Mutating a nanobody against a Bacteroidota ABM domain protein

The target was an ABM domain-containing protein from Bacteroidota: MFVRLTFLTIQSKDAEKMKRIYIDKITPVVKAQKGNVGIRLLEPVKGENPEYVSLTEWQTAADAEAYEASGTYRQLVDSLKDMYTAKPVLKTYNVVESKVAITP

The starting nanobody, numbered sequentially along the chain, was: DVQLVESGGGLVQAGGSLGLSCAASGTIGSDYFVGWYRQAPGKQREMVATSTPSGDTFYADSAKGRFTISRDNAKNTVYLQMNSLKPEDTAVYYCNYFDPDIVDERGDYWGQGTQVTVSS

Here is the predicted structure of the unmutated complex.
Amino acid sequence: MFVRLTFLTIQSKDAEKMKRIYIDKITPVVKAQKGNVGIRLLEPVKGENPEYVSLTEWQTAADAEAYEASGTYRQLVDSLKDMYTAKPVLKTYNVVESKVAITP
Amino acid sequence: DVQLVESGGGLVQAGGSLGLSCAASGTIGSDYFVGWYRQAPGKQREMVATSTPSGDTFYADSAKGRFTISRDNAKNTVYLQMNSLKPEDTAVYYCNYFDPDIVDERGDYWGQGTQVTVSS
């Protein structure tokens, strides 16, 4: 499992609109990409940090690379560009799997 | 009070082409998302193609290079040109208009669906 996190800082006046677009329009686009396993938007807890997190899960790193190489990721990120207060940051992760299900 | 009227579906042989259209009855501004979704029997509805208010377009991996979404804001009509059709494209196709400035479901309009059947 390969995970992409995009950290977004959104203007307060745009927060509700951004969430509507993300859930109703961005989510279906990402789910329609090869190898996508999941997508969710994380909202900051009040009084904590200022960032939203777009979390996408991919079956393989190659699927996530294809998603980015196609330009789809960039176009989706750019579709919200007028709402950002800072440049989005992408970080990528492998999921550390439990060994309990691995038996000889 | 907006109603969406889809047309252009039908039966086509694999490799063929179809053009779908969806006209909105009523006043819809230019600041809305439009899209085409499809649902095959026993499967969940999936996104096929969408267009943002600014005109950016997005496609499902299965549709890239074969399908083209376009819109005519003067006619309040969205189109889906489907080329190189495959039997896997067989589904009911739905058009969607979405106004992100309306918080409840009244800003989210769906057509009744048009059947596309691709024979081998």

All structures and effects on binding described here were computed, and none has been tested experimentally.

D108N, in the binder's CDR3, improved predicted binding. The aspartate had only grazed target K25, whereas the asparagine hydrogen-bonded to target D24. The amide probably helped by replacing a negative charge near that carboxylate with a hydrogen-bond donor. This variant became the parent sequence.

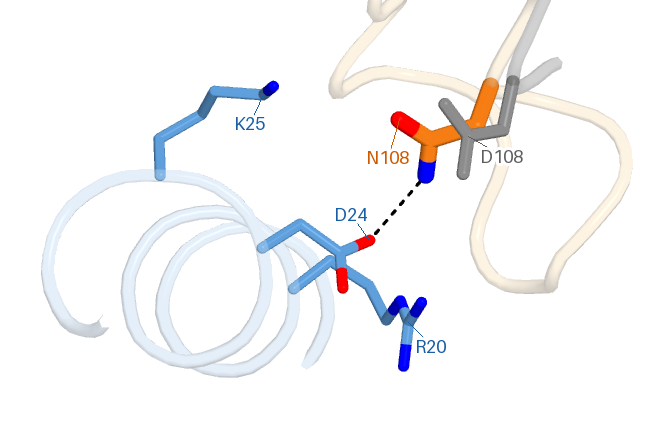
D108N beside target R20, D24 and K25, with the old side chain gray, the new one orange and target residues blue. Each close-up shows one of several predicted models, with close polar atoms joined by dashes; the text follows the consensus of the predictions, so the two can differ.

F58V, in CDR2, ranked far lower and was discarded. The phenylalanine had rested against target V29, T72, Q75 and L76, and with valine the nanobody could not be placed reliably. Valine is hydrophobic too, but was probably too short to span this patch.

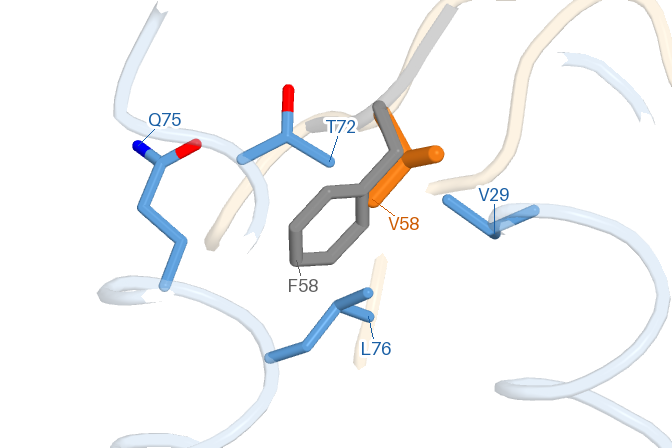
F58V laid onto the parent's pose, with target V29, T72, Q75 and L76.

F33I, in CDR1, sharply reduced predicted binding and was not kept. The ring had lain against target I21 and K25, while the mutant had no well-defined binding mode. A branched side chain may be a poor substitute for a flat aromatic face there.

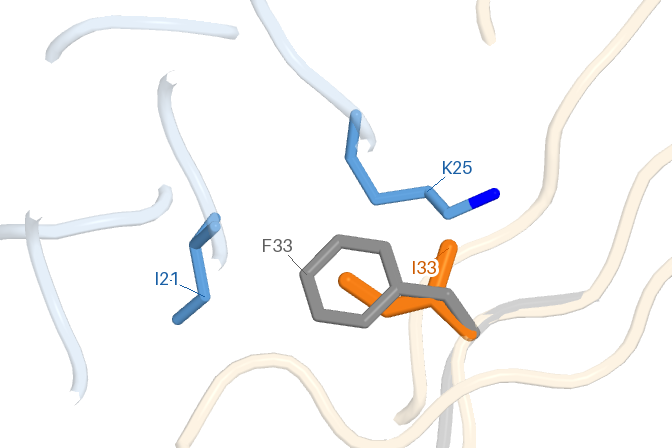
F33I superimposed on the parent's pose, near target I21 and K25.

D101E+V103L, both in CDR3, outperformed the parent sequence in silico. The glutamate kept the aspartate's salt bridge to target K17 and also lay along that side chain. V103 had only brushed target R20, whereas the leucine reached target E16. Elsewhere, binder F58 lost contact with target T72. Each mutation added a carbon without changing chemical character, so extra reach is a plausible explanation, though their contributions could not be separated. Both were carried forward.

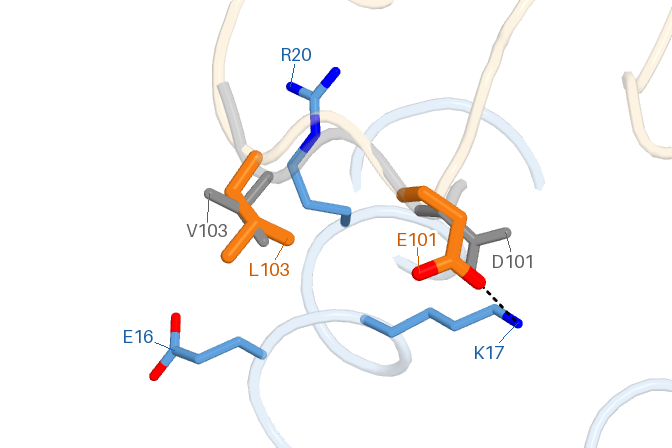
D101E+V103L with target E16, K17 and R20.

S30D+F33Y, both in CDR1, left predicted binding essentially unchanged. Neither serine nor aspartate at position 30 made a persistent contact. The tyrosine stayed against target K25 but lost the phenylalanine's contact with target I21, which suggests that this contact was dispensable, at least with a ring still present. The parent sequence was retained.

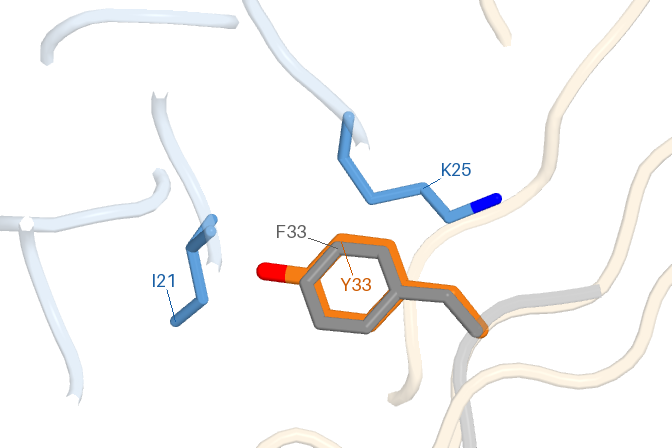
F33Y beside target I21 and K25.

S30D alone also ranked about level with the parent sequence and was not adopted. The position again stayed clear of the target. With no evident effect from the aspartate, the tyrosine in the preceding variant was probably close to neutral as well.

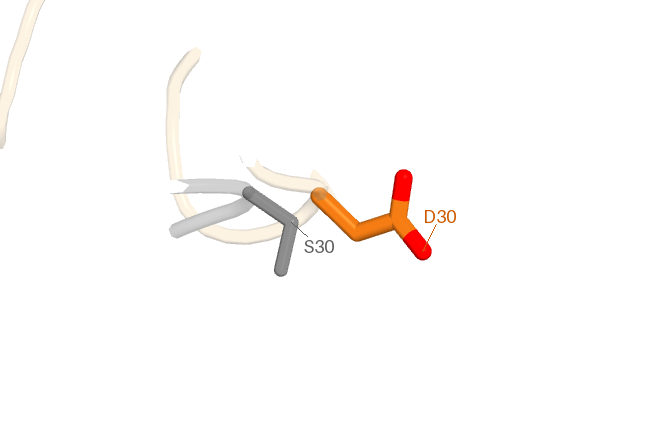
S30D, with no target residue near enough to be drawn.

F58N underperformed by a wide margin in silico and was dropped. In the parent sequence the ring covered target V29, Q75 and L76, but asparagine gave no trustworthy model of the complex. A small polar amide would offer little to the valine and leucine in that patch.

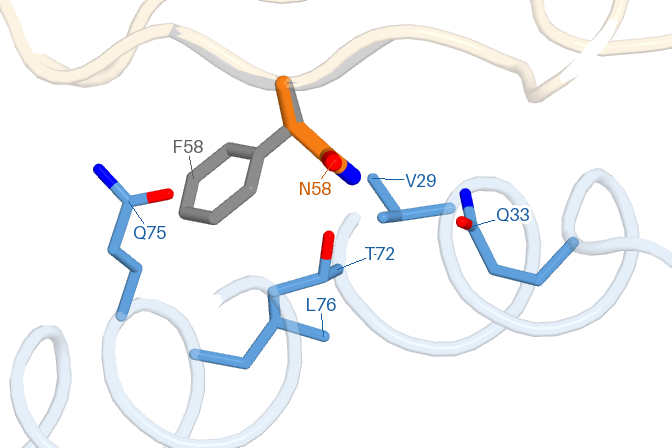
F58N laid onto the parent's pose, with target V29, Q33, T72, Q75 and L76.

F98R, in CDR3, was expected to reduce affinity greatly and was rejected. The phenylalanine had sat against target R20, I21, D24 and K25, and the mutant's placement was uncertain. Although arginine might have paired with D24, it would also bring positive charge close to R20 and K25. This stretch of helix seemed to prefer a neutral ring against the nonpolar parts of its side chains.

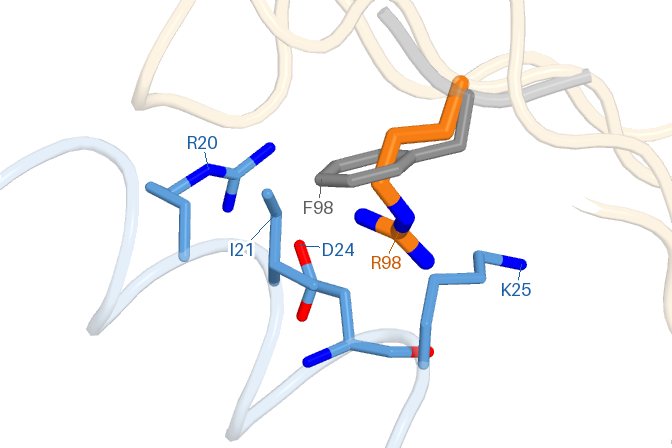
F98R superimposed on the parent's pose, among target R20, I21, D24 and K25.

F33K+L103E, in CDR1 and CDR3, ranked far lower and was set aside. F33 had contacted target I21 and K25, and L103 had contacted target E16, but the mutant did not settle convincingly on the target. Each mutation put a like charge near a former partner, lysine by K25 and glutamate by E16, so either or both could have been responsible.

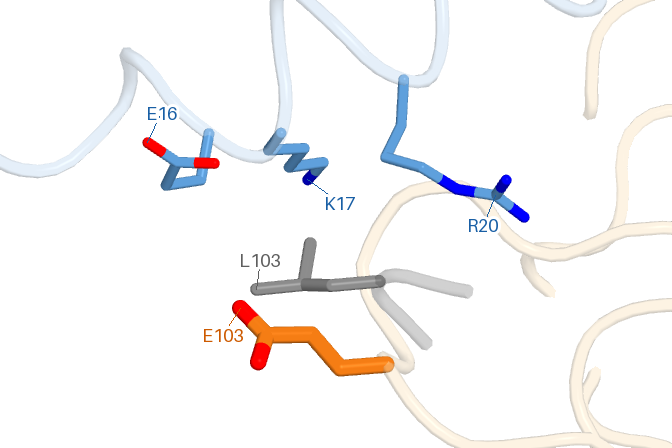
L103E laid onto the parent's pose, with target E16, K17 and R20.

With D56I, in CDR2, predicted binding improved. The aspartate had made no lasting contact, whereas the isoleucine leaned against target Q75, and binder framework residue M47 gained a contact with target A32. A nonpolar side chain here probably extended the surface buried by nearby binder F58. The variant became the new parent sequence.

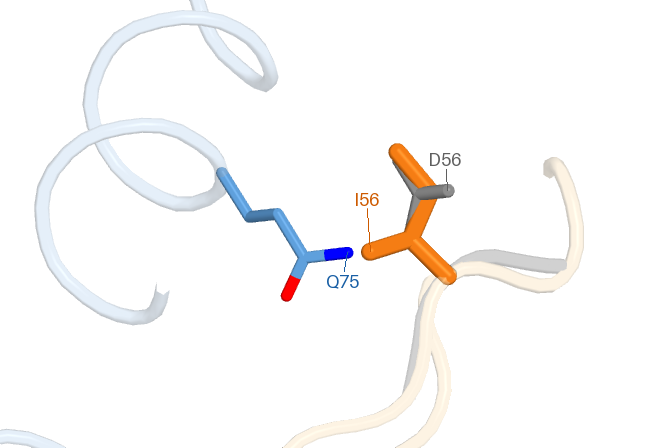
D56I next to target Q75.

T50R+P100K, in CDR2 and CDR3, greatly reduced predicted binding and was not kept. T50 had made only marginal contact with target V29, and P100 had nestled against target K17 and I21. No dependable pose emerged for the mutant. Arginine may have crowded the interface, while lysine would remove the proline's backbone constraint and add positive charge near K17. The two effects could not be told apart.

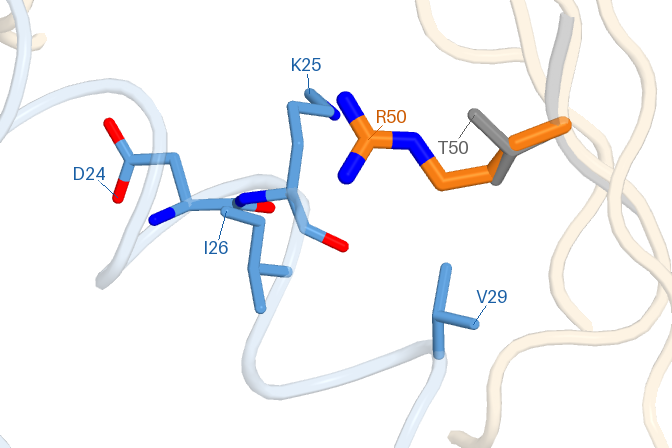
T50R superimposed on the parent's pose, near target D24, K25, I26 and V29.

F58W ranked lower, so phenylalanine stayed. The tryptophan preserved the contacts with target V29, Q75 and L76 and reached target S79 as well, but binder M47 lost its contact with target A32. The larger ring may have shifted the neighboring framework slightly. It did keep a defined pose, unlike valine or asparagine, consistent with a preference for an aromatic of phenylalanine's size.

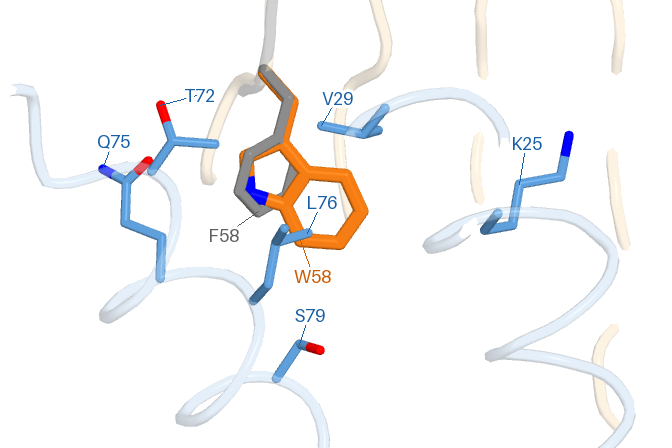
F58W with target K25, V29, T72, Q75, L76 and S79.

F58E+N96E, in CDR2 and CDR3, fell far below the parent sequence in silico and was discarded. It replaced the ring on target V29, Q75 and L76 and the asparagine hydrogen-bonded to target K25, leaving the binding mode unresolved. A carboxylate on that largely nonpolar patch was a likely cost, given the other results at position 58, but N96E was never assessed alone.

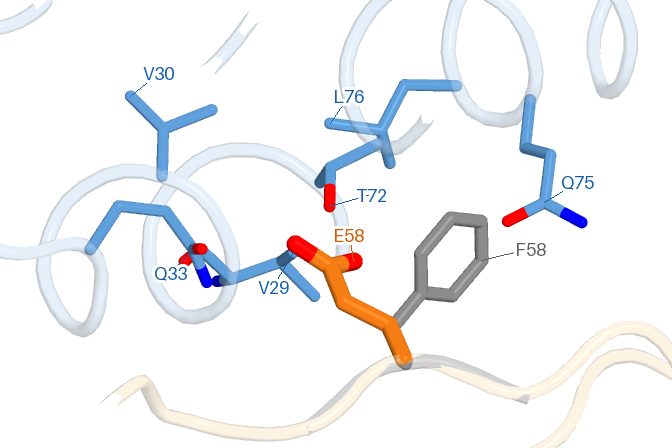
F58E laid onto the parent's pose, with target V29, V30, Q33, T72, Q75 and L76.

Y59D+F98K, also in CDR2 and CDR3, was expected to reduce affinity severely and was rejected. Y59 had hydrogen-bonded to target Q33 through its backbone, and F98 had covered target R20, I21, D24 and K25. The mutant could not be positioned with any certainty. A backbone bond need not depend on the side chain, and the lysine recalled the unfavorable F98R, but a contribution from Y59D could not be excluded.

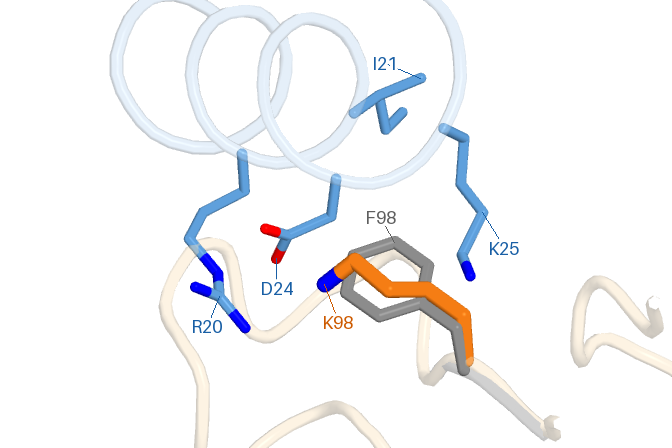
F98K superimposed on the parent's pose, among target R20, I21, D24 and K25.

I56V made no appreciable difference to predicted binding. Valine contacted target Q75 as isoleucine had, and binder F58 regained its contact with target T72. Either branched nonpolar residue seemed to suffice, and the parent sequence kept isoleucine.

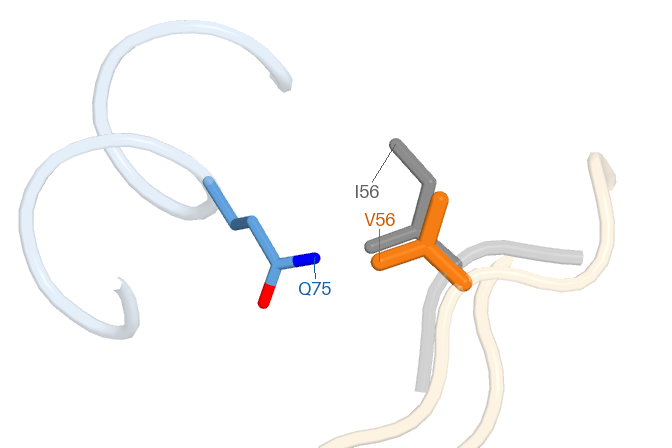
I56V next to target Q75.

F33I, now in the parent sequence that also carried D56I+D101E+V103L, ranked lower and was not adopted. This time the complex was well defined. The isoleucine contacted target K25 but lost target I21, while binder N108 gained a hydrogen bond to target K25 and binder M47 lost target A32. The intervening mutations may have cushioned the penalty. Since tyrosine had also lost I21 without evident cost, the missing ring was a likelier explanation than that contact.

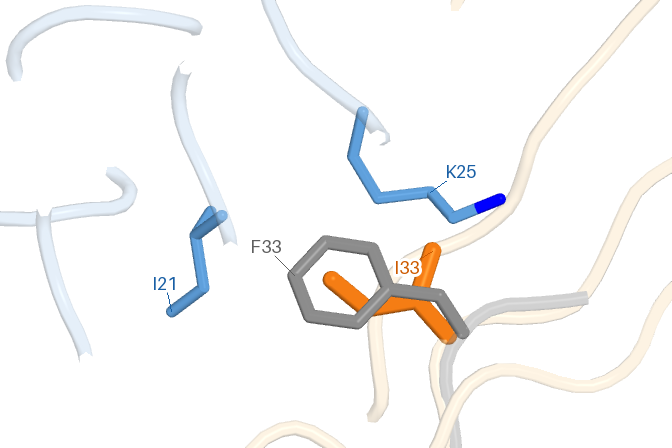
F33I beside target I21 and K25.

The best design was D56I+D101E+V103L+D108N, which ranked far higher than the starting nanobody and had a confidently modeled interface.

Its sequence was: DVQLVESGGGLVQAGGSLGLSCAASGTIGSDYFVGWYRQAPGKQREMVATSTPSGITFYADSAKGRFTISRDNAKNTVYLQMNSLKPEDTAVYYCNYFDPEILDERGNYWGQGTQVTVSS

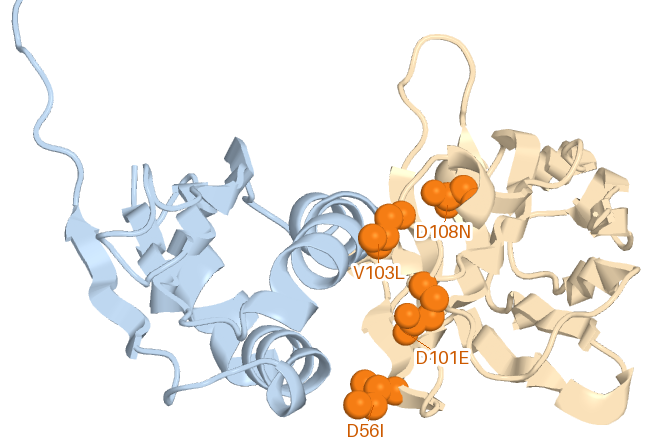
The final complex, with the target pale blue, the binder pale orange and the side chains that differ from the start as orange spheres.

The predictions favored an aromatic core on the binder: phenylalanine at 58 against target V29, Q75 and L76, phenylalanine at 98 against target R20, I21, D24 and K25, and phenylalanine or tyrosine at 33 against target K25. Around it they favored isoleucine or valine at 56 by target Q75, a neutral amide at 108 for target D24, and, as a pair, glutamate at 101 and leucine at 103 for target K17 and E16.

Further support in the model came from binder Y37 and N96, hydrogen-bonded to target K25, from binder M47 on target P28, V29 and A32, and from binder P100 on target K17 and I21. Binder Y59, D61 and K64 held target A32 to K34, and the backbone of binder D104 bonded to target R20. None of these was mutated on its own, so their side-chain preferences remained open.

The predictions argued against replacing the core rings with aliphatic, small polar or charged side chains, and against enlarging position 58 to tryptophan. Every variant that added positive charge near the target's K17, R20 and K25 ranked far lower, although each also removed a side chain that had lain against that helix.